# Mutating a minibinder against DsbD

The target is the cytochrome c-type biogenesis protein DsbD, a protein-disulfide reductase from an uncultured gammaproteobacterium. The sequence used here may represent a single domain.

Target sequence: MLAKAQSNNQVVMLDFYADWCISCKELERFVFSNVTVVSEMKNVIALQADVTANDATDKALMARFNIIGPPGILFFKDGVENRSQRIVGEINAQDFLKHLNNSK

The binding site spans strands and an adjoining helix, and combines hydrophobic side chains with charged ones. The binder, a 92-residue miniprotein, initially meets it mainly through helices 1, 3 and 4.

Starting binder: MSDEEIRRVALRLLEKGPEELTDEDIELIREAAREEIERARRRGLLRLGRHAGIIAAILARIAEIPDPEVRERLERLRDEILRELQEAQRRQ

Folding the sequences together gives this model.
């Protein structure tokens, strides 16, 4: 029973964000606040790694994920990353929804 | 636990030497993660912003740990934390 709970198709999205990142703000404005995206994200654990400070912890985190900097969106299913599903460039809401449906 | 303490714990987890993680380190990481969850619960879970660093650090390190015993301990901690986040999210 506990193993079944661990295999419950839990999706995590990790969003690398910074206040100085223009593309990050465009994602928030045009993708993450889109009504259909909000609805499709209700079952997704959405985490945001705010690397605005770019301090030692932020740099170490980005280095471990092999990320140069924001923006970056990573997806995990049951705690395991599918690196092929990373979003590194610009994306609109429609393409994000297609991407999100494929990650589920 | 203060924001600075949480970030120092995250940095410790992110530093090299996965076999160097002690039981004390694991308990500090657990405490920091529970604090992140509690803060998220108070603010609404969808925005784990500046303190998602512990949870992200756990996710980052598991993929790189070669020792199956150490990896299993971190995987159990990860699963516990994600389950608690999911439960907190359901209560919203």
């Amino acid at each position: 029973m506990l193993a079944k709970a661990q295999s419950n198709n839990q999706v995590v999205m990790l969003d690398f964000y910074a206040d100085w990142c223009i593309s990050c703000k465009e994602l928030e404005r045009f993708v993450f606040s889109n009504v259909t995206v909000v609805s499709e994200m209700k079952n997704v654990i959405a985490l945001q790694a705010d690397v605005t400070a770019n301090d030692a912890t932020d740099k170490a985190l980005m280095a471990r994920f092999n990320i140069i900097g924001p923006p970056g969106i990573l997806f995990f299913k049951d705690g395991v990353e599918n690196r092929s599903q990373r979003i590194v460039g610009e994306i609109n809401a429609q393409d994000f929804l297609k991407h999100l449906n494929n990650s589920k | 636990m203060s924001d600075e303490e949480i970030r120092r714990v995250a940095l410790r987890l992110l530093e090299k030497g996965p076999e160097e993680l002690t039981d004390e380190d694991i308990e500090l990481i657990r405490e920091a993660a529970r604090e992140e969850i509690e803060r998220a619960r108070r603010r609404g879970l969808l925005r784990l912003g500046r303190h998602a660093g512990i949870i992200a650090a756990i996710l980052a390190r598991i993929a790189e740990i070669p020792d199956p015993e150490v990896r299993e301990r971190l995987e159990r901690l990860r699963d516990e934390i994600l389950r608690e986040l999911q439960e907190a999210q359901r209560r919203q």

All structures and binding outcomes here are computed rather than measured. Each mutant is made from the running best, at first the starting binder, and is compared with it.

## L82A

L82, in helix 4 of the binder, packs against the target's Q10 and V12. L82A is expected to lower affinity sharply. The mutant has no reliably predicted pose, so its contacts cannot be read. Alanine keeps only the first carbon of the leucine side chain and is probably too short to fill this space.

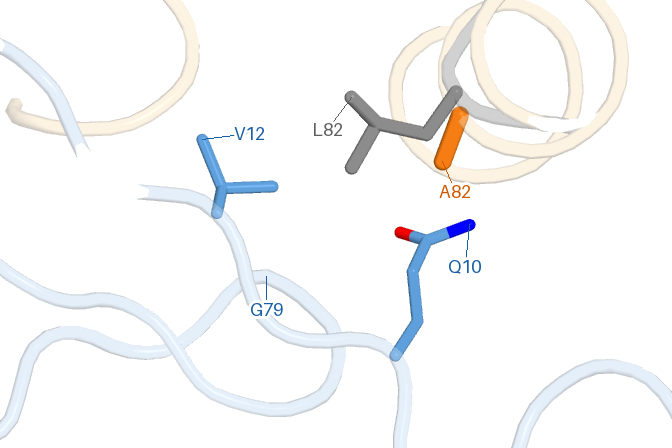
L82A laid onto the earlier design's pose near target Q10, V12 and G79, with the old side chain gray, the new one orange and target residues blue. In every panel, a dashed line is a polar contact in that particular model; the text follows the consensus of the predictions, so the two can differ.

## A10L + L14M

Both positions lie in binder helix 1. A10 grazes the target's T57, while L14 packs against A60, L61 and R64 and hydrogen-bonds to R64 through the backbone. Together, the mutations greatly weaken predicted affinity, and no dependable pose emerges. The larger leucine may crowd T57, or flexible methionine may fit less snugly, but the pair does not separate these possibilities.

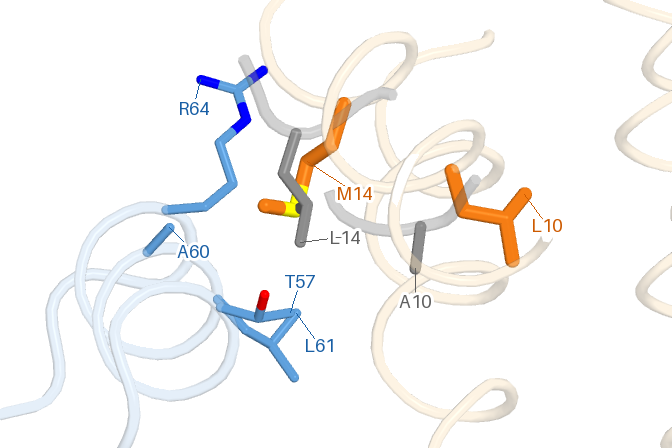
A10L + L14M with target T57, A60, L61 and R64.

## E15L

The binder's E15, also in helix 1, makes only glancing contact with the target's R64. E15L leaves the design a stronger binder in the prediction, and the mutant becomes the running best. L15 brushes both A60 and R64. A nonpolar side chain may extend the hydrophobic patch around neighboring L14, although such light contacts do not fully explain the gain.

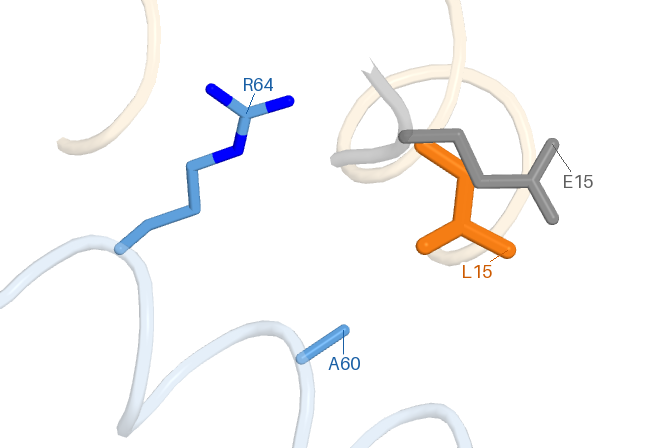
E15L with target A60 and R64.

## L11F + L14E

In binder helix 1, L11 rests on the target's A56 and T57, and L14 on A60, L61 and R64. The L11F + L14E variant is predicted to bind far more weakly than the running best. Its position on the target is uncertain. Placing a carboxylate against nonpolar A60 and L61 is likely to be costly, even with R64 nearby, but the bulky ring at position 11 could also be responsible.

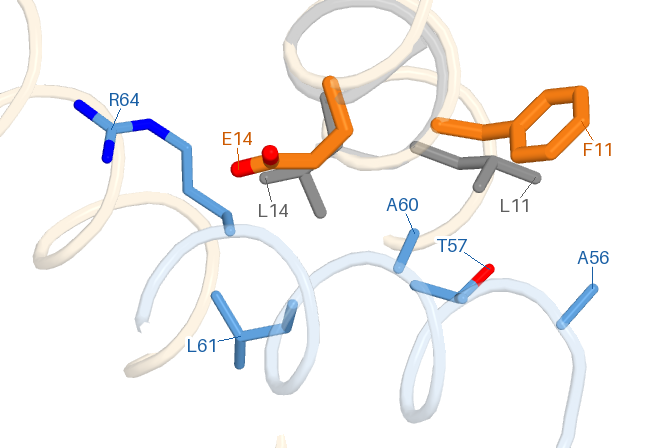
L11F + L14E with target A56, T57, A60, L61 and R64.

## L82M

In the running best, the binder's L82 packs against V12 and I45 on the target's strands. L82M is expected to reduce affinity greatly. M82 keeps V12 but loses I45. Elsewhere, binder Q86 gains packing on target Q10, and binder E64 stops packing on target R64. Taken with L82A, this suggests that the site favors leucine's branched shape as well as its size.

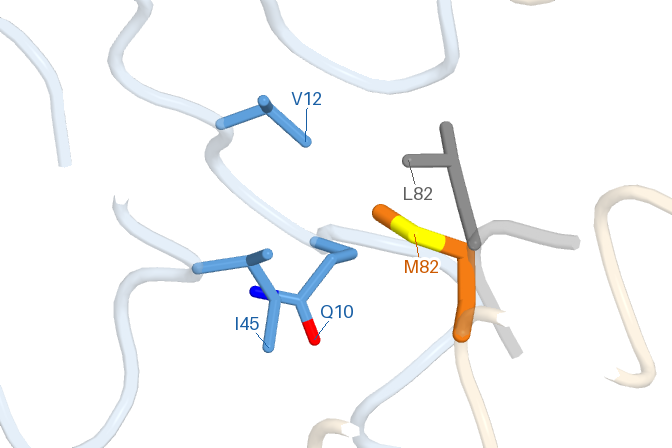
L82M with target Q10, V12 and I45.

## R47Y

R47 sits in the binder loop preceding helix 3 and only skims the target's A46. The modelled effect of R47Y is weaker affinity. Y47 does pack against A46 and Q48, so the contacts do not account for the decline. Added packing is no guarantee of a better design.

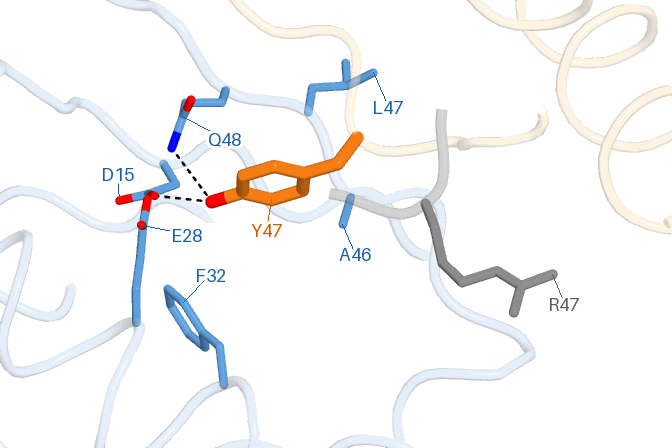
R47Y with target residues including F32, A46, L47 and Q48.

## R7H

R7, in binder helix 1, forms salt bridges with the target's D55 and D58, packs on T57 and shares a backbone hydrogen bond with it. R7H makes for a much weaker binder in the model. H7 retains only the hydrogen bond, and binder E64 also loses its packing on target R64. Histidine is shorter than arginine and mostly uncharged at neutral pH, which probably makes it a poor partner for the aspartates.

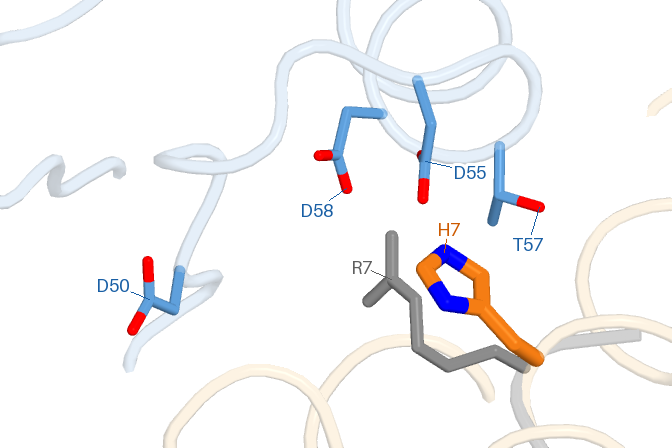
R7H with target D50, D55, T57 and D58.

## L14F

This mutation changes the binder's L14 alone, where it lies against A60, L61 and R64 on the target helix. The L14F variant is expected to bind much more weakly than the running best. The model cannot place it with confidence. Phenylalanine preserves hydrophobicity, so the likely difficulty is shape: a broad, rigid ring may not fit where leucine does.

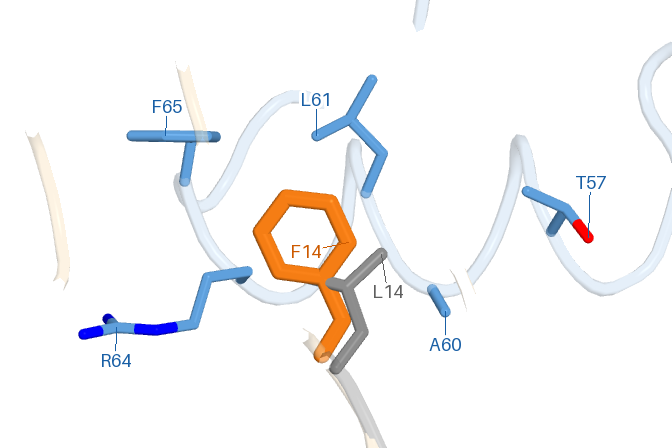
L14F with target T57, A60, L61, R64 and F65.

## R61K

R61, in binder helix 3, packs against the target's R64 despite their like charges. R61K is expected to lower affinity. K61 remains near that positive charge but no longer packs on it. The binder also loses packing of R7 on target T57, L14 on R64 and R78 on G79. Arginine's flat guanidinium group can stack against another, so lysine may keep the repulsion without the compensating contact.

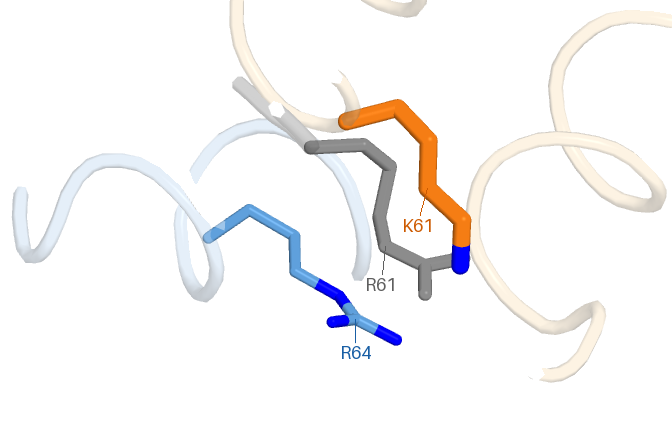
R61K with target R64.

## A52W + L59W

The binder's loop residue A52 lightly touches the target's L47 and Q48, and L59 in helix 3 packs on F76 and G79. Predicted affinity falls steeply with the two tryptophans. W52 packs on target L47, while W59 merely grazes it and leaves F76 and G79.

Some contacts appear, including binder A57 with target F65, but binder I55 loses L47 and binder A56 loses L61. The large rings probably disturb the seating of helix 3, though neither can be blamed individually.

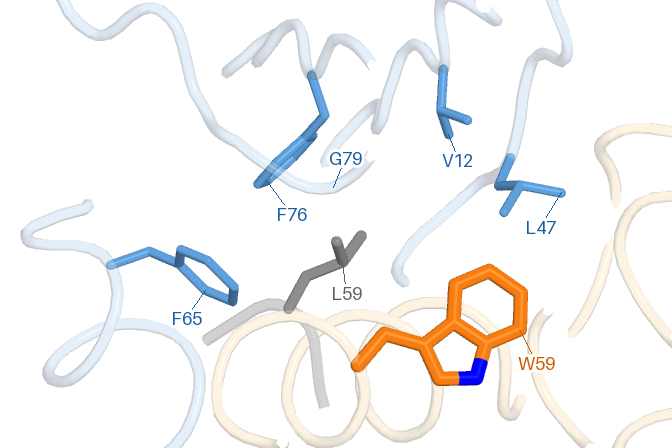
L59W with target V12, L47, F65, F76 and G79.

## A52R

Here the binder's A52, at the edge of the target's L47 and Q48, changes alone. A52R yields a much stronger predicted binder and joins E15L in the running best.

R52 forms a salt bridge with target D55, which also pairs with binder R7. The rest of the loop engages further: binder R47 hydrogen-bonds to the backbone of target F32, and binder L48 packs on E28 and F32, although binder R78 loses target G79. Arginine's reach and charge plausibly anchor the loop and help its other residues settle against the target.

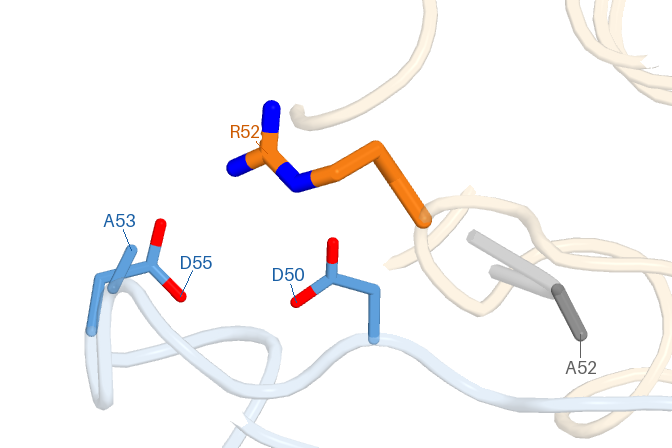
A52R with target D50, A53 and D55, the old binder laid onto the new pose.

## A60L

A60, in binder helix 3, packs against the target's F65. The A60L variant is predicted to show far weaker binding than the running best. L60 reaches target V12, L14 and F76 as well as F65, but the pose shifts. Binder R7 loses its hydrogen bond to T57, R47 its bond to F32, and L48 its packing on E28. The larger side chain appears to gain local contacts by displacing the rest of the binder.

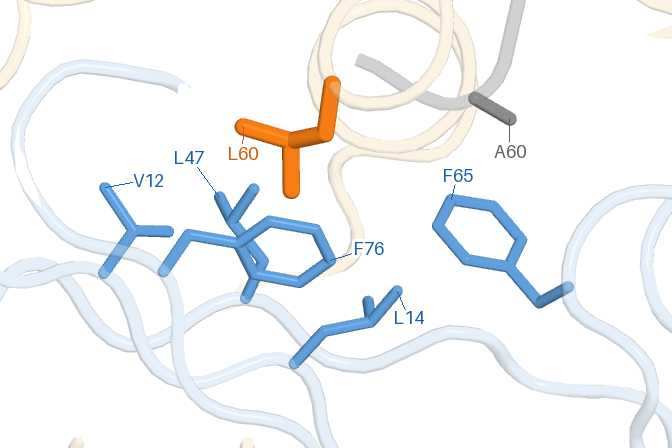
A60L with target V12, L14, L47, F65 and F76, the old binder laid onto the new pose.

## L14T

The binder's L14 still covers the target's A60, L61 and R64. L14T is expected to cause a large drop in affinity. T14 keeps A60, L61 and the backbone hydrogen bond but no longer packs on R64. Binder L15 now packs on target A60, while the salt bridge from binder R52 to D55 disappears. Since both smaller threonine and larger phenylalanine fare poorly, this position seems to need a close match to leucine.

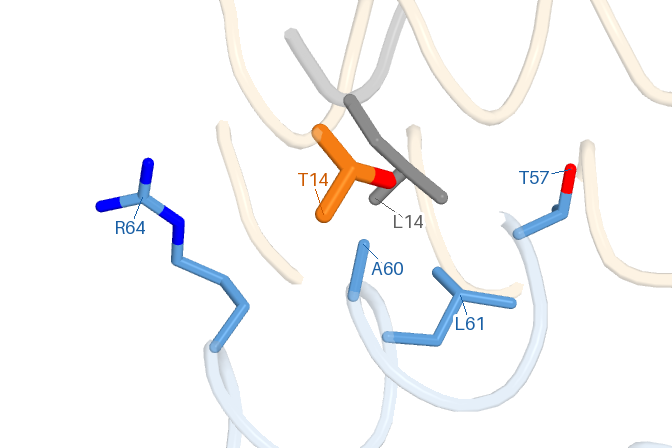
L14T with target T57, A60, L61 and R64.

## Q89G

Q89, near the end of binder helix 4, hydrogen-bonds to the backbone of the target's A46. Q89G severely weakens computed affinity, and the mutant has no trustworthy pose. Glycine removes the amide that reaches the target strand and also tends to destabilize helices. Either effect could contribute.

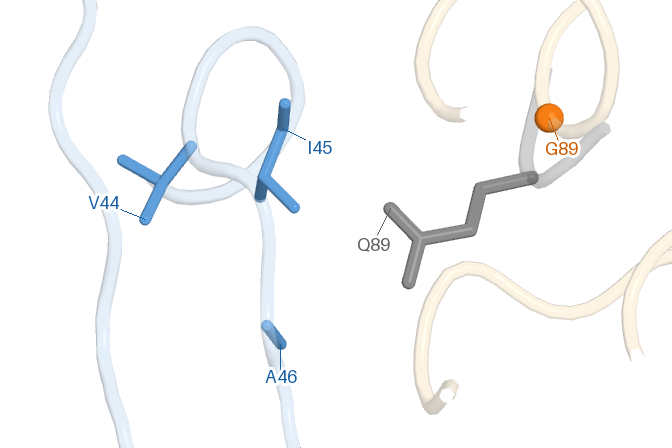
Q89G with target V44, I45 and A46.

## I55T

I55, in binder helix 3, packs against the target's L47. I55T leaves the design a far weaker binder by prediction. T55 still contacts L47, but the binder loop loses the hydrogen bond from R47 to target F32 and the packing of L48 on E28 and F32. Isoleucine's greater nonpolar bulk may support the loop in a way that threonine cannot.

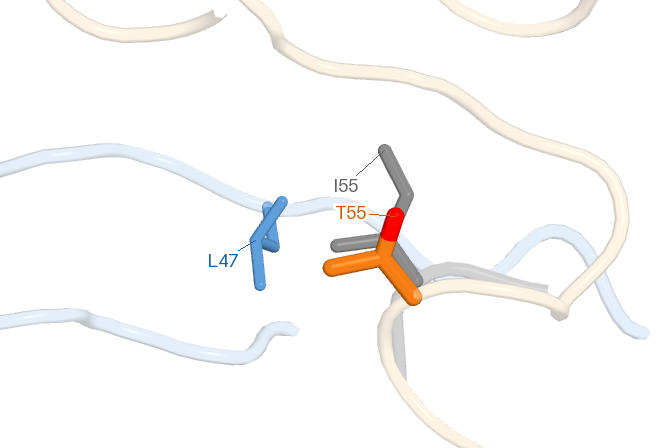
I55T with target L47.

## R7V + D79S

The binder's R7 engages the target's D55, T57 and D58, while D79 in helix 4 packs on the target's Q6. The double mutant is expected to bind far less well than the running best, and no convincing pose is found. Valine cannot form salt bridges, so the result agrees with R7H, although a contribution from D79S cannot be excluded.

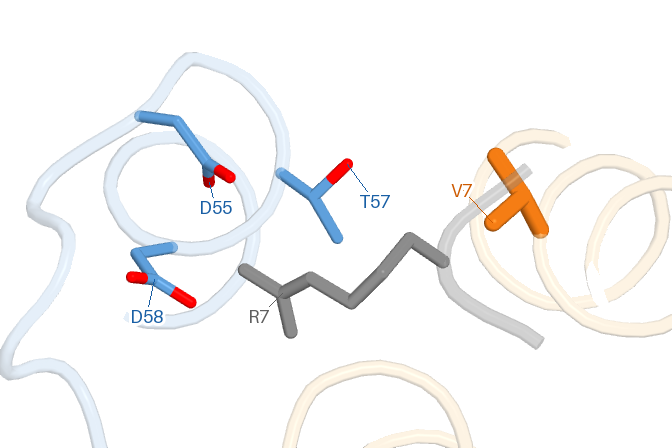
R7V with target D55, T57 and D58.

## R12E + L48F

R12, in binder helix 1, has no consistent target contact. The binder's loop residue L48 packs on the target's E28, F32 and Q48, and its backbone hydrogen-bonds to that of Q48. R12E + L48F is expected to raise affinity, and both mutations enter the running best.

F48 keeps all of leucine's contacts, E12 still makes no steady contact, and binder R47 gains a hydrogen bond to target S33. An aromatic ring may suit the surface beside F32, but the charge reversal could also help indirectly, so the credit belongs to the pair.

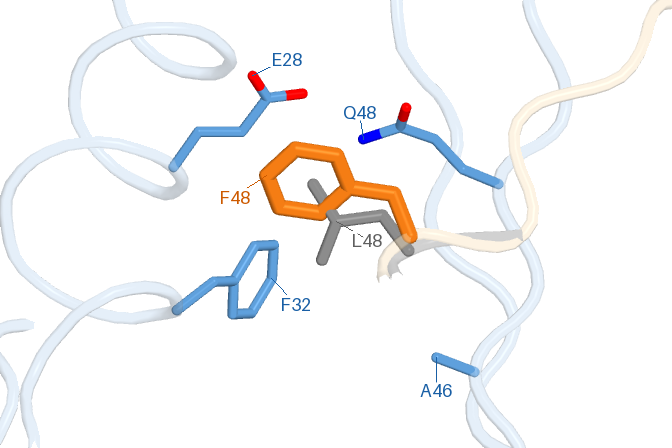
L48F with target E28, F32, A46 and Q48.

## R50Y + R52Q

In the binder loop, R50 packs on the target's Y17, Q48 and D50, hydrogen-bonds to Q48 and forms a salt bridge with E28. R52 pairs with the target's D55. Replacing both arginines weakens predicted affinity by a wide margin.

Y50 packs on target L47, and both new residues make backbone hydrogen bonds with Q48, but the salt bridges are gone. Binder R47 loses target S33, and F48 loses E28 and its backbone bond to Q48. New contacts from binder H51, R78 and Q86 evidently do not compensate. The loop probably relies on positive charge, though the share of each arginine is unresolved.

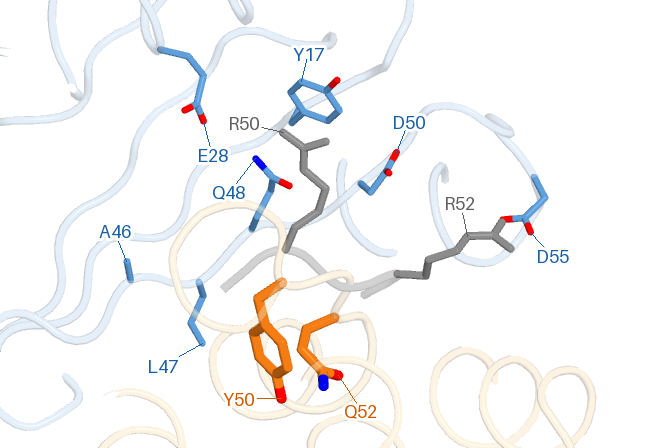
R50Y + R52Q with target residues including Y17, E28, Q48, D50 and D55.

## The final design

The best design overall carries R12E + E15L + L48F + A52R. It has a confidently modelled interface and is predicted to bind far more strongly than the starting binder.

Final binder: MSDEEIRRVALELLLKGPEELTDEDIELIREAAREEIERARRRGLLRFGRHRGIIAAILARIAEIPDPEVRERLERLRDEILRELQEAQRRQ

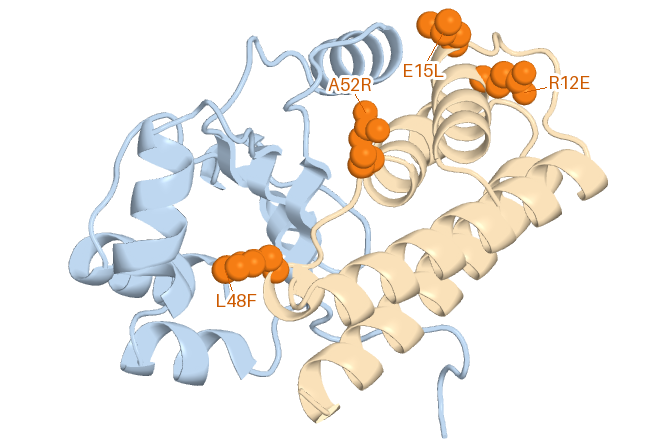
The final complex, with the target pale blue, the binder pale orange and side chains that differ from the start shown as orange spheres.

## What this target wants from a binder

The predictions favor long, positively charged side chains facing the target's acidic residues: binder R7 at D55 and D58, R52 at D55 and, with less direct evidence, R50 at E28. Arginine is also preferred to tyrosine at binder position 47 and to lysine at 61. The loop from 47 to 52 follows the target strand around Q48 with backbone hydrogen bonds and accommodates F48 beside target F32, while binder Q89 reaches the backbone of target A46.

The nonpolar contacts favor a precise fit: binder L14 against target A60 and L61, with L15 beside it, I55 against L47, L82 against V12 and I45, and a small alanine at binder position 60 against F65. The changes to avoid are removing the charged anchors, shrinking or reshaping these closely fitted side chains, and adding bulk to the contact face of helix 3. In these models, extra contacts at one position count for little when they cost the binder its contacts elsewhere.